User: The target is a DUF3805 domain-containing protein from a Clostridiaceae bacterium.

Target sequence: MVTFFSPDDEGFRSNVNILVDGGIGEHFTLDEYADLAIEELSSFIENFEQIDFDEFETDNWKGYYIIYTGTYSEYELAWAQVFFMENDNVYIITFASTIDKYEVYISDAEFIAENLVLE

Starting nanobody, numbered sequentially along the chain: QVQLVESGGGLVQAGGSLRLSCAASGRLVLVNAMGWFRQAPGKEREFVAAIDLTDGSTYYADSVKGRFTISRDNAKNTVYLQMNSLKPEDTAVYYCAAELVLGPYVPDPGAYGYWGQGTQVTVSS

The two are predicted to dock like this:
């Protein structure tokens, strides 16, 4: 599921995406999943730079966040992702924007993540 | 590392049907969507179809809309491409791919971090 924040134009549209990776808890802890995910992202994303990684908690869930930058499809992007695990599933909420628009939309993305309710 | 494995390719007469399958050999991480690209001799690889693995949304190139259907088996991370009303222009190597990075671009091959080896589809006139 994806939500776009910016008007449709020829450039990169800032967006938030929700991904569910099922059955992970049968094989990995959330920490192990995050480590594998970061390794895959760092190998895939050109000029990958990890900016921050720490615990993240809302009224509805607790997990981790990561912030990173890199080059993707000709764009210089910034990502903020949160990861949490529920019922052996990993839920991943990803905000993506160009670096110059990160501060414009990050609060909207945080609102979506904080209000996500599982059930 | 994890490999995508295609099957179901072959030779078929124009107007016929084929069903392609794609399965992963192991566990994929951060896969947002799975889909199909194709490449005819002397041409660039082009997007065919994709399915979002979380919400089931489907995407099709204009050239295949109404003729091809992408679907998935949620339990096994397996995707299928049902190809009906095949034309000689559909002749190509079909590649299964998985979108690794969480962005808005499904049709861009640069968004896909896992690729299969390809399966040949040949449509005779």
């Amino acid at each position: 599921m994806v939500t776009f924040f910016s008007p449709d134009d020829e450039g990169f549209r800032s967006n938030v995406n929700i991904l569910v990776d099922g059955g992970i808890g049968e094989h990995f802890t959330l920490d192990e999943y995050a480590d594998l995910a970061i390794e895959e992202l760092s190998s895939f994303i050109e000029n990958f730079e990890q900016i921050d990684f720490d615990e993240f908690e809302t009224d509805n869930w607790k997990g981790y966040y990561i912030i990173y930058t890199g080059t993707y499809s000709e764009y210089e992007l910034a990502w903020a992702q949160v990861f949490f695990m529920e019922n052996d599933n990993v839920y991943i909420i990803t905000f993506a924007s160009t670096i110059d628009k990160y501060e414009v939309y990050i609060s909207d993305a945080e609102f979506i993540a904080e209000n996500l309710v599982l059930e | 590392q994890v490999q995508l494995v295609e099957s179901g390719g072959g030779l078929v007469q124009a107007g016929g049907s084929l069903r392609l399958s794609c399965a992963a050999s192991g566990r994929l991480v951060l896969v947002n969507a799975m889909g199909w690209f194709r490449q005819a001799p002397g041409k660039e690889r082009e997007f065919v179809a994709a399915i979002d693995l979380t919400d089931g949304s489907t995407y099709y190139a204009d050239s295949v809309k109404g003729r091809f259907t992408i679907s998935r088996d949620n339990a096994k991370n397996t995707v299928y491409l049902q190809m009906n009303s095949l034309k000689p222009e559909d002749t190509a190597v079909y590649y299964c791919a998985a979108e690794l990075v969480l962005g808005p671009y499904v049709p861009d091959p640069g968004a896909y971090g896992y690729w299969g080896q390809g399966t040949q589809v040949t449509v005779s006139s």

Reply: Every structure and outcome here is predicted, and none rests on measured binding.

User: Does the Gly113→Ala variant show enhanced predicted affinity over the starting nanobody?

Reply: Yes, enhanced. Gly113, in the binder's CDR3, only grazes target Phe44, while alanine's methyl group rests against the ring, probably adding useful hydrophobic contact. Binder Leu102 also gains contact with target Tyr68. This variant becomes the incumbent.

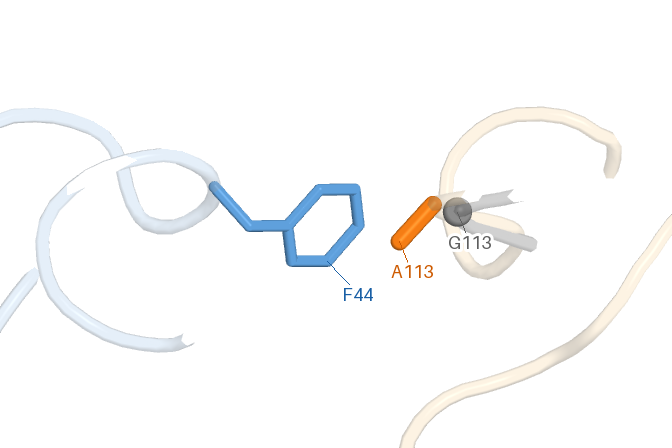
Gly113→Ala beside target Phe44, with the old residue gray, the new one orange and target residues blue. The close-ups each come from a single predicted structure, whose polar contacts are dashed; the text counts only contacts that most of the models share.

User: Is it correct that Val101→Asn/Pro104→Thr is predicted to outperform the incumbent?

Reply: Correct, and both CDR3 changes carry forward. Binder Val101 lies against target strand residues Asn17 and Leu19. Asparagine keeps the Leu19 contact and hydrogen-bonds to target Asn17 and Thr94, and through its backbone to Gln81. Binder position 104 trades target Phe4 for Tyr72, and Gly103 gains a backbone hydrogen bond to target Asn15. Pairing with these polar strand residues plausibly helps, though neither change is isolated.

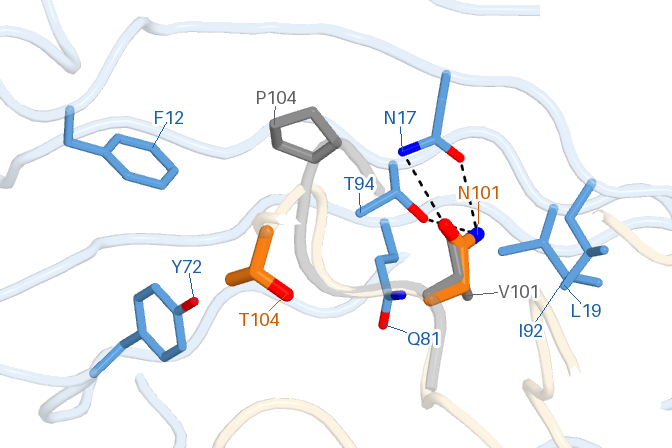
Val101→Asn/Pro104→Thr with target Asn17, Leu19, Tyr72, Gln81 and Thr94.

User: Tell me if Arg27→Asp/Asp55→Glu/Leu102→Glu compromises predicted binding.

Reply: Yes, severely, and no reliable pose emerges. In the incumbent, CDR1 Arg27 forms a salt bridge with target Asp21, CDR2 Asp55 brushes target Met1, and CDR3 Leu102 nestles among target Phe44, Ile45, Tyr68 and Trp79. Placing one negative charge near Asp21 and another in a hydrophobic pocket could each be costly.

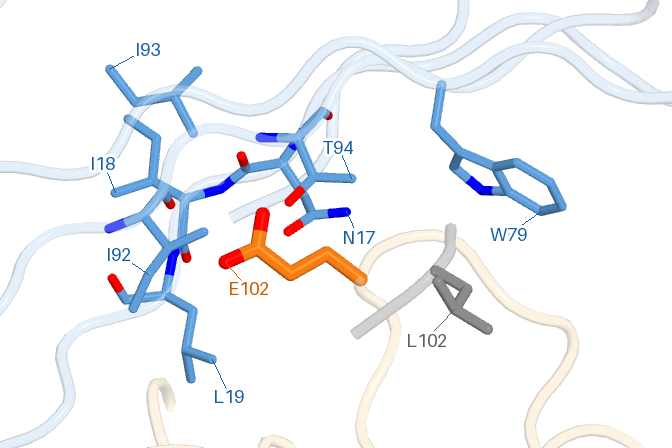
Leu102→Glu, overlaid on the incumbent's pose, with target Asn17, Leu19, Trp79 and Ile92.

User: Which better describes Arg27→Lys/Ala111→Leu/Tyr114→Met: a stronger predicted binder than the incumbent, or a weaker one?

Reply: A much weaker one, with a shifted pose. Binder Lys27 touches target Phe28 and Leu36 but lacks the Asp21 salt bridge. In CDR3, Leu111 gains a backbone hydrogen bond to target Tyr72, while Met114 meets target Phe44 and gives up tyrosine's hydrogen bond to Glu40. Binder Asn101 also loses target Gln81 and Thr94. These lost polar anchors may together explain the drop.

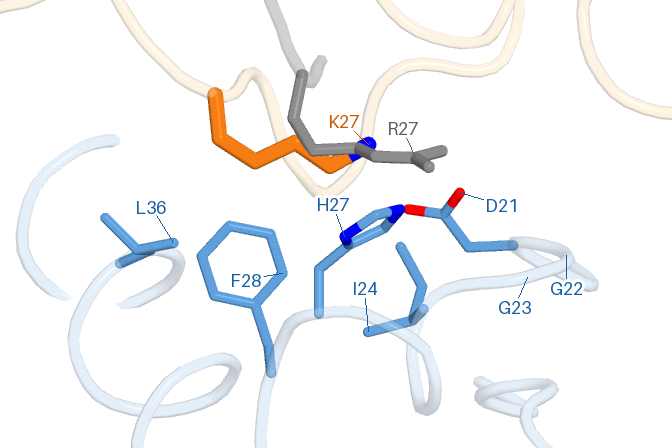
Arg27→Lys with target Asp21, Ile24, Phe28 and Leu36.

User: Does Tyr114→Gly alone show enhanced predicted affinity?

Reply: No, greatly diminished. Binder Tyr114 both leans on and hydrogen-bonds to Glu40 in a target helix, whereas glycine merely skims target Phe44. The pose moves, and binder Arg27 loses target Asp21 and Ile24. The tyrosine therefore seems to help position the whole nanobody.

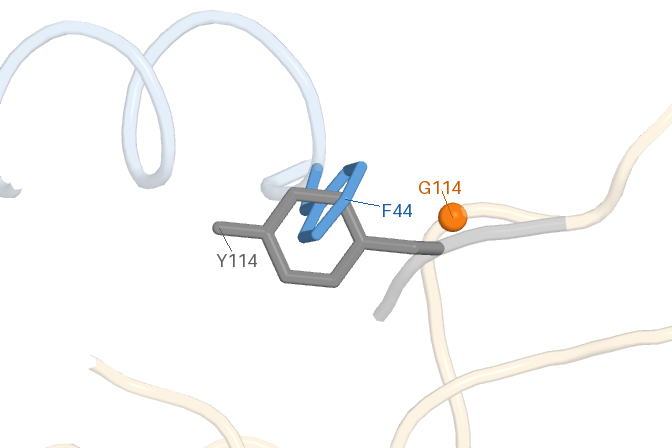
Tyr114→Gly near target Phe44, with the incumbent overlaid on the variant's pose.

User: Is it correct that Asp55→Asn/Asn101→Phe is expected to outperform the incumbent?

Reply: Incorrect; it is predicted to underperform badly. Binder position 55 loses only a faint contact with target Met1. Binder Phe101 spreads across target Asn17, Ile18, Leu19, Ile92 and Thr94, but asparagine's hydrogen bonds disappear, as does the one from binder Asp108 to target Tyr72. Position 101 is the likelier cause, suggesting that bulk cannot replace polar pairing here.

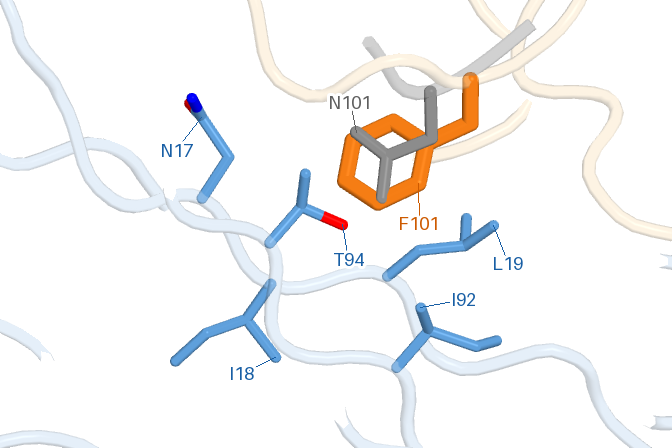
Asn101→Phe with target Asn17, Ile18, Leu19, Ile92 and Thr94.

User: Tell me if Ala111→Ser compromises predicted binding.

Reply: No, it stays about the same. Either small residue at this CDR3 position hardly reaches target Phe44 and Tyr72, so the added hydroxyl apparently has little to do. The incumbent stays.

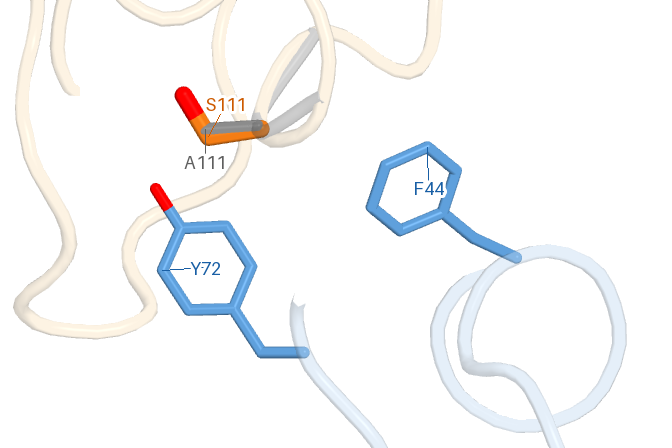
Ala111→Ser near target Phe44 and Tyr72.

User: Is Arg27→Lys/Leu30→Ser/Leu102→Ile a stronger or a weaker predicted binder?

Reply: A far weaker one. Binder Lys27 keeps the salt bridge to target Asp21 but loses Ile24 and Phe28. In CDR1, Ser30 hydrogen-bonds to target Asp21 and Tyr33, yet vacates the patch leucine covers at Ala37, Leu41, Phe83 and Ile92. Binder Ile102 stays in its pocket, exchanging target Tyr68 for Leu41 and Tyr72. Lost hydrophobic contact in CDR1 is a plausible cause, though unproven.

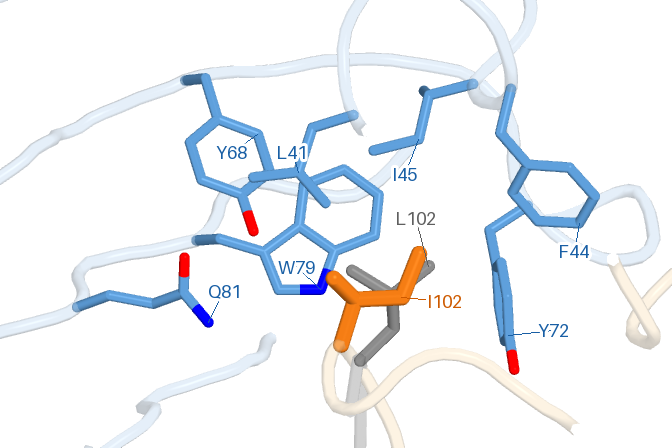
Leu102→Ile among target Leu41, Phe44, Ile45, Tyr68, Tyr72 and Trp79.

User: Does Val29→Ile/Asp52→Gly/Ala111→Ser show enhanced predicted affinity?

Reply: Yes, enhanced, and it becomes the incumbent. CDR1 Ile29 keeps valine's contacts with target Tyr33 and Ala37 but drops Leu36. CDR2 position 52 has no lasting target contact either way, and binder Ser111 stays peripheral. Binder Arg27 exchanges its salt bridge for a hydrogen bond and packing with target His27, while Leu30's backbone switches from target Tyr33 to Asp21. Since Ala111→Ser alone is neutral, the other changes probably matter more, but the contacts give no clear explanation.

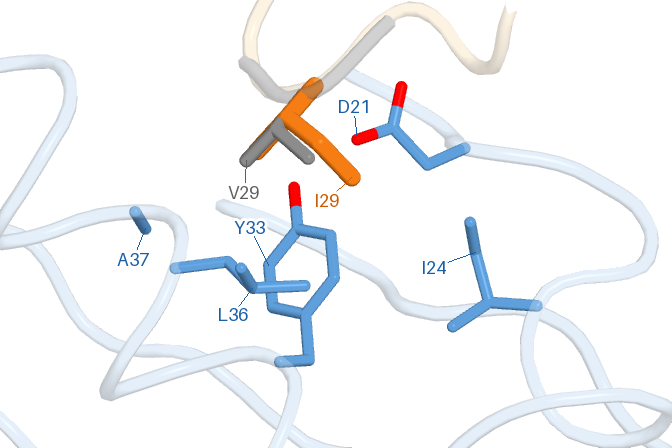
Val29→Ile with target Asp21, Ile24, Tyr33, Leu36 and Ala37.

User: Is it correct that Asn101→Val/Thr104→Pro is predicted to outperform this incumbent?

Reply: Incorrect; it falls far behind in the predictions. Restoring the starting residues leaves binder Val101 touching only target Leu19, and Pro104 turns from target Tyr72 to Phe4 and Asn15. Binder Gly103 loses its hydrogen bond to target Asn15, and binder Tyr105 and Asp108 lose theirs to Tyr72. The Asn101 and Thr104 pair appears to support a network along CDR3.

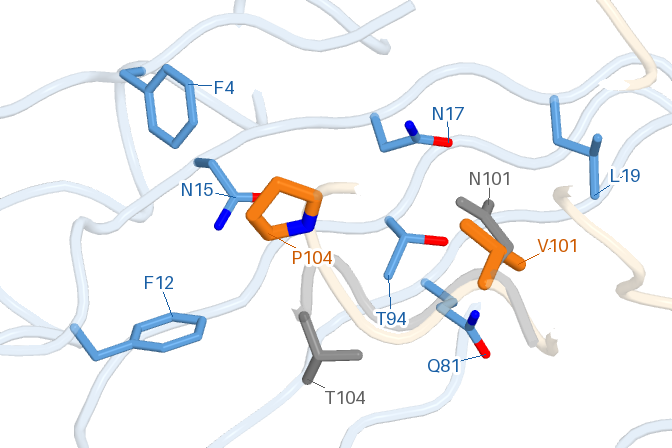
Asn101→Val/Thr104→Pro with target Phe4, Asn15, Asn17, Leu19, Gln81 and Thr94.

User: Tell me if Thr54→Ile/Thr104→Ser compromises predicted binding.

Reply: Yes, heavily. CDR2 Thr54 hydrogen-bonds to the backbone of target strand residue Val20. Isoleucine touches target Leu19 and Val20 but has no hydroxyl for that bond, and binder Asp55 loses its own bond to target Met1. Binder Ser104 still contacts target Tyr72. The lost CDR2 bonds may be responsible, though threonine's missing methyl at 104 could contribute.

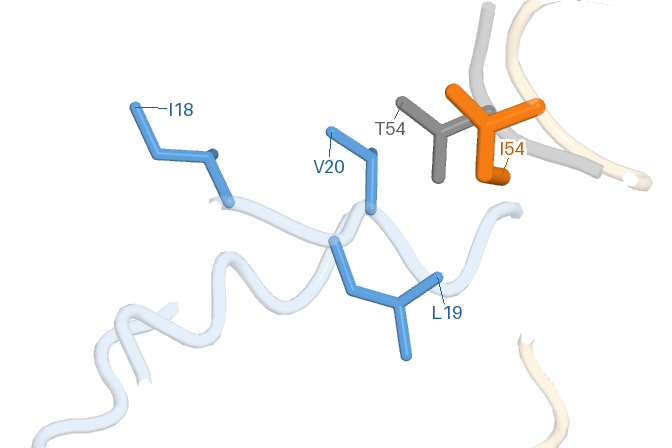
Thr54→Ile with target Ile18, Leu19 and Val20.

User: Which describes Tyr112→Leu: a stronger predicted binder, or a weaker one?

Reply: A much weaker one. CDR3 Tyr112 scarcely touches target Phe44, and leucine actually gains contact with target Tyr72. Farther away, however, binder Arg27 loses target His27 and Thr54 loses its hydrogen bond to target Val20. The local contacts do not explain the drop; the tyrosine may support the loop's shape.

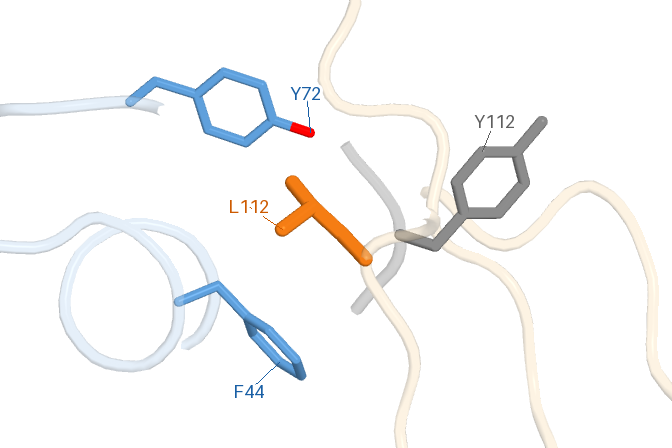
Tyr112→Leu near target Phe44 and Tyr72.

User: Does Asp55→Phe/Gly110→Met show enhanced predicted affinity?

Reply: No, comparable, so the incumbent stays. Binder Phe55 replaces a hydrogen bond to target Met1's backbone with packing on that residue. CDR3 Met110 reaches target Tyr72 and Ser73, where glycine makes little contact. These positions may be tolerant, or their effects may cancel.

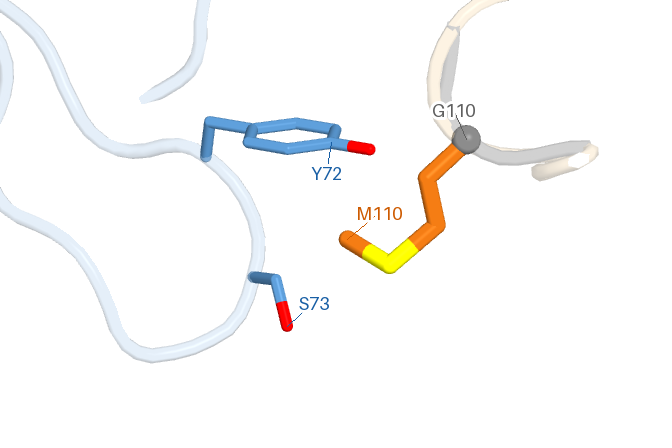
Gly110→Met with target Tyr72 and Ser73.

User: Is it correct that Leu30→Phe/Leu100→Ile is expected to outperform the incumbent?

Reply: Incorrect; it is predicted to underperform. Binder Phe30 keeps leucine's partners and adds target Gln81 and a backbone hydrogen bond to Tyr33. However, binder Arg27 loses target Ile24 and Phe28, and Ile29 loses target Ala37. CDR3 Ile100 retains target Phe44 but loses Glu40. The larger ring may displace its CDR1 neighbours, or isoleucine's branching may fit the helix less well.

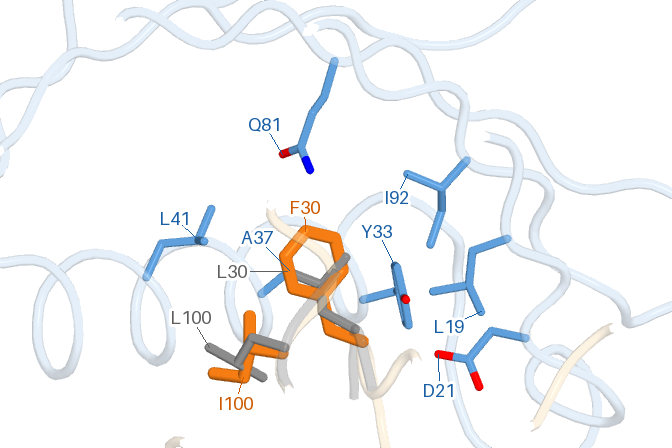
Leu30→Phe/Leu100→Ile with target Asp21, Tyr33, Ala37, Leu41, Gln81 and Ile92.

User: Tell me if Thr104→Phe/Asp108→Leu/Tyr112→Arg compromises predicted binding.

Reply: Yes, by a wide margin. In CDR3, Phe104 adds target Phe12 and Tyr75 to its Tyr72 contact, and Arg112 lies against target Phe44. But binder Leu108 cannot make aspartate's hydrogen bond to target Tyr72, and binder Tyr105 loses its backbone bond there too. Those losses probably count, as may removing Tyr112, whose replacement by leucine is costly alone.

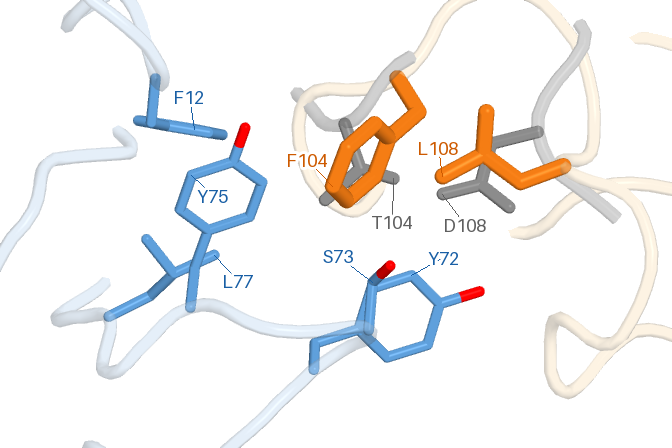
Thr104→Phe/Asp108→Leu with target Phe12, Tyr72, Ser73, Tyr75 and Leu77.

User: Is Thr104→Asn a stronger or a weaker predicted binder?

Reply: A weaker one. Binder Asn104 still touches target Tyr72, but binder Tyr105 loses its backbone hydrogen bond to that residue and Asp108 no longer packs against it. Threonine's compact, branched side chain may hold the loop where its neighbours can engage the tyrosine.

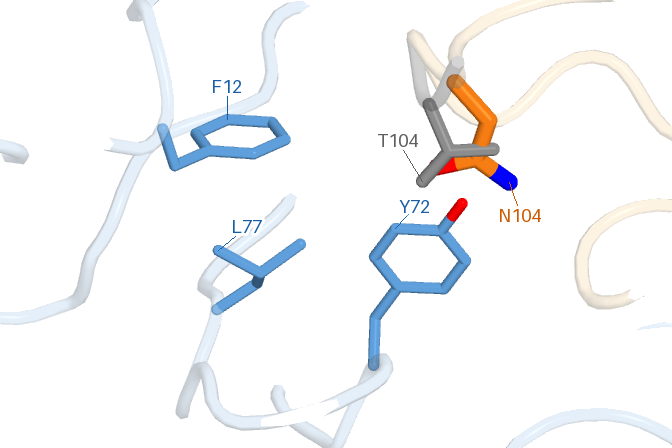
Thr104→Asn with target Phe12, Tyr72 and Leu77.

User: Which design is best overall?

Reply: The one carrying Val29→Ile/Asp52→Gly/Val101→Asn/Pro104→Thr/Ala111→Ser/Gly113→Ala. It is predicted to bind far better than the starting nanobody, with a confidently modelled interface.

Its sequence is: QVQLVESGGGLVQAGGSLRLSCAASGRLILVNAMGWFRQAPGKEREFVAAIGLTDGSTYYADSVKGRFTISRDNAKNTVYLQMNSLKPEDTAVYYCAAELNLGTYVPDPGSYAYWGQGTQVTVSS

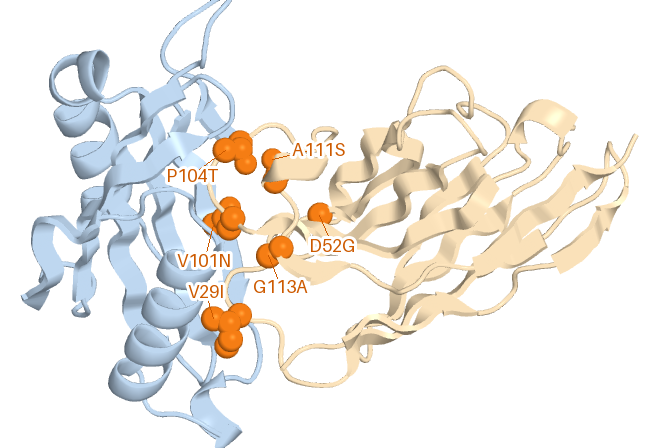
The whole final complex, with the target pale blue, the binder pale orange and side chains that differ from the start as orange spheres.

User: What does this target want from a binder?

Reply: The predictions favor hydrophobic side chains on its helical face and hydrogen-bonding ones along its strands. On the hydrophobic side, binder Ile29 and Leu30 cover target Tyr33, Ala37, Leu41 and Ile92, binder Leu100 and Ala113 meet target Phe44, and binder Leu102 fills the pocket beside target Tyr68 and Trp79.

On the polar side, they favor binder Asn101 against target Asn17 and Thr94, binder Thr54 against the backbone of target Val20, and binder Thr104 and Asp108 around target Tyr72. Binder Arg27 lies along target Ile24, His27 and Phe28, and its salt bridge appears dispensable.

Single changes argue most directly for keeping binder Tyr114, which bonds to target Glu40, along with Thr104 and Tyr112, despite the latter's minimal contact. Binder positions 55, 110 and 111 look more forgiving. Combined changes suggest, less certainly, avoiding acidic residues at binder positions 27 and 102, serine or phenylalanine at 30, and hydrophobic replacements that remove the hydrogen bonds at 54, 101 or 108.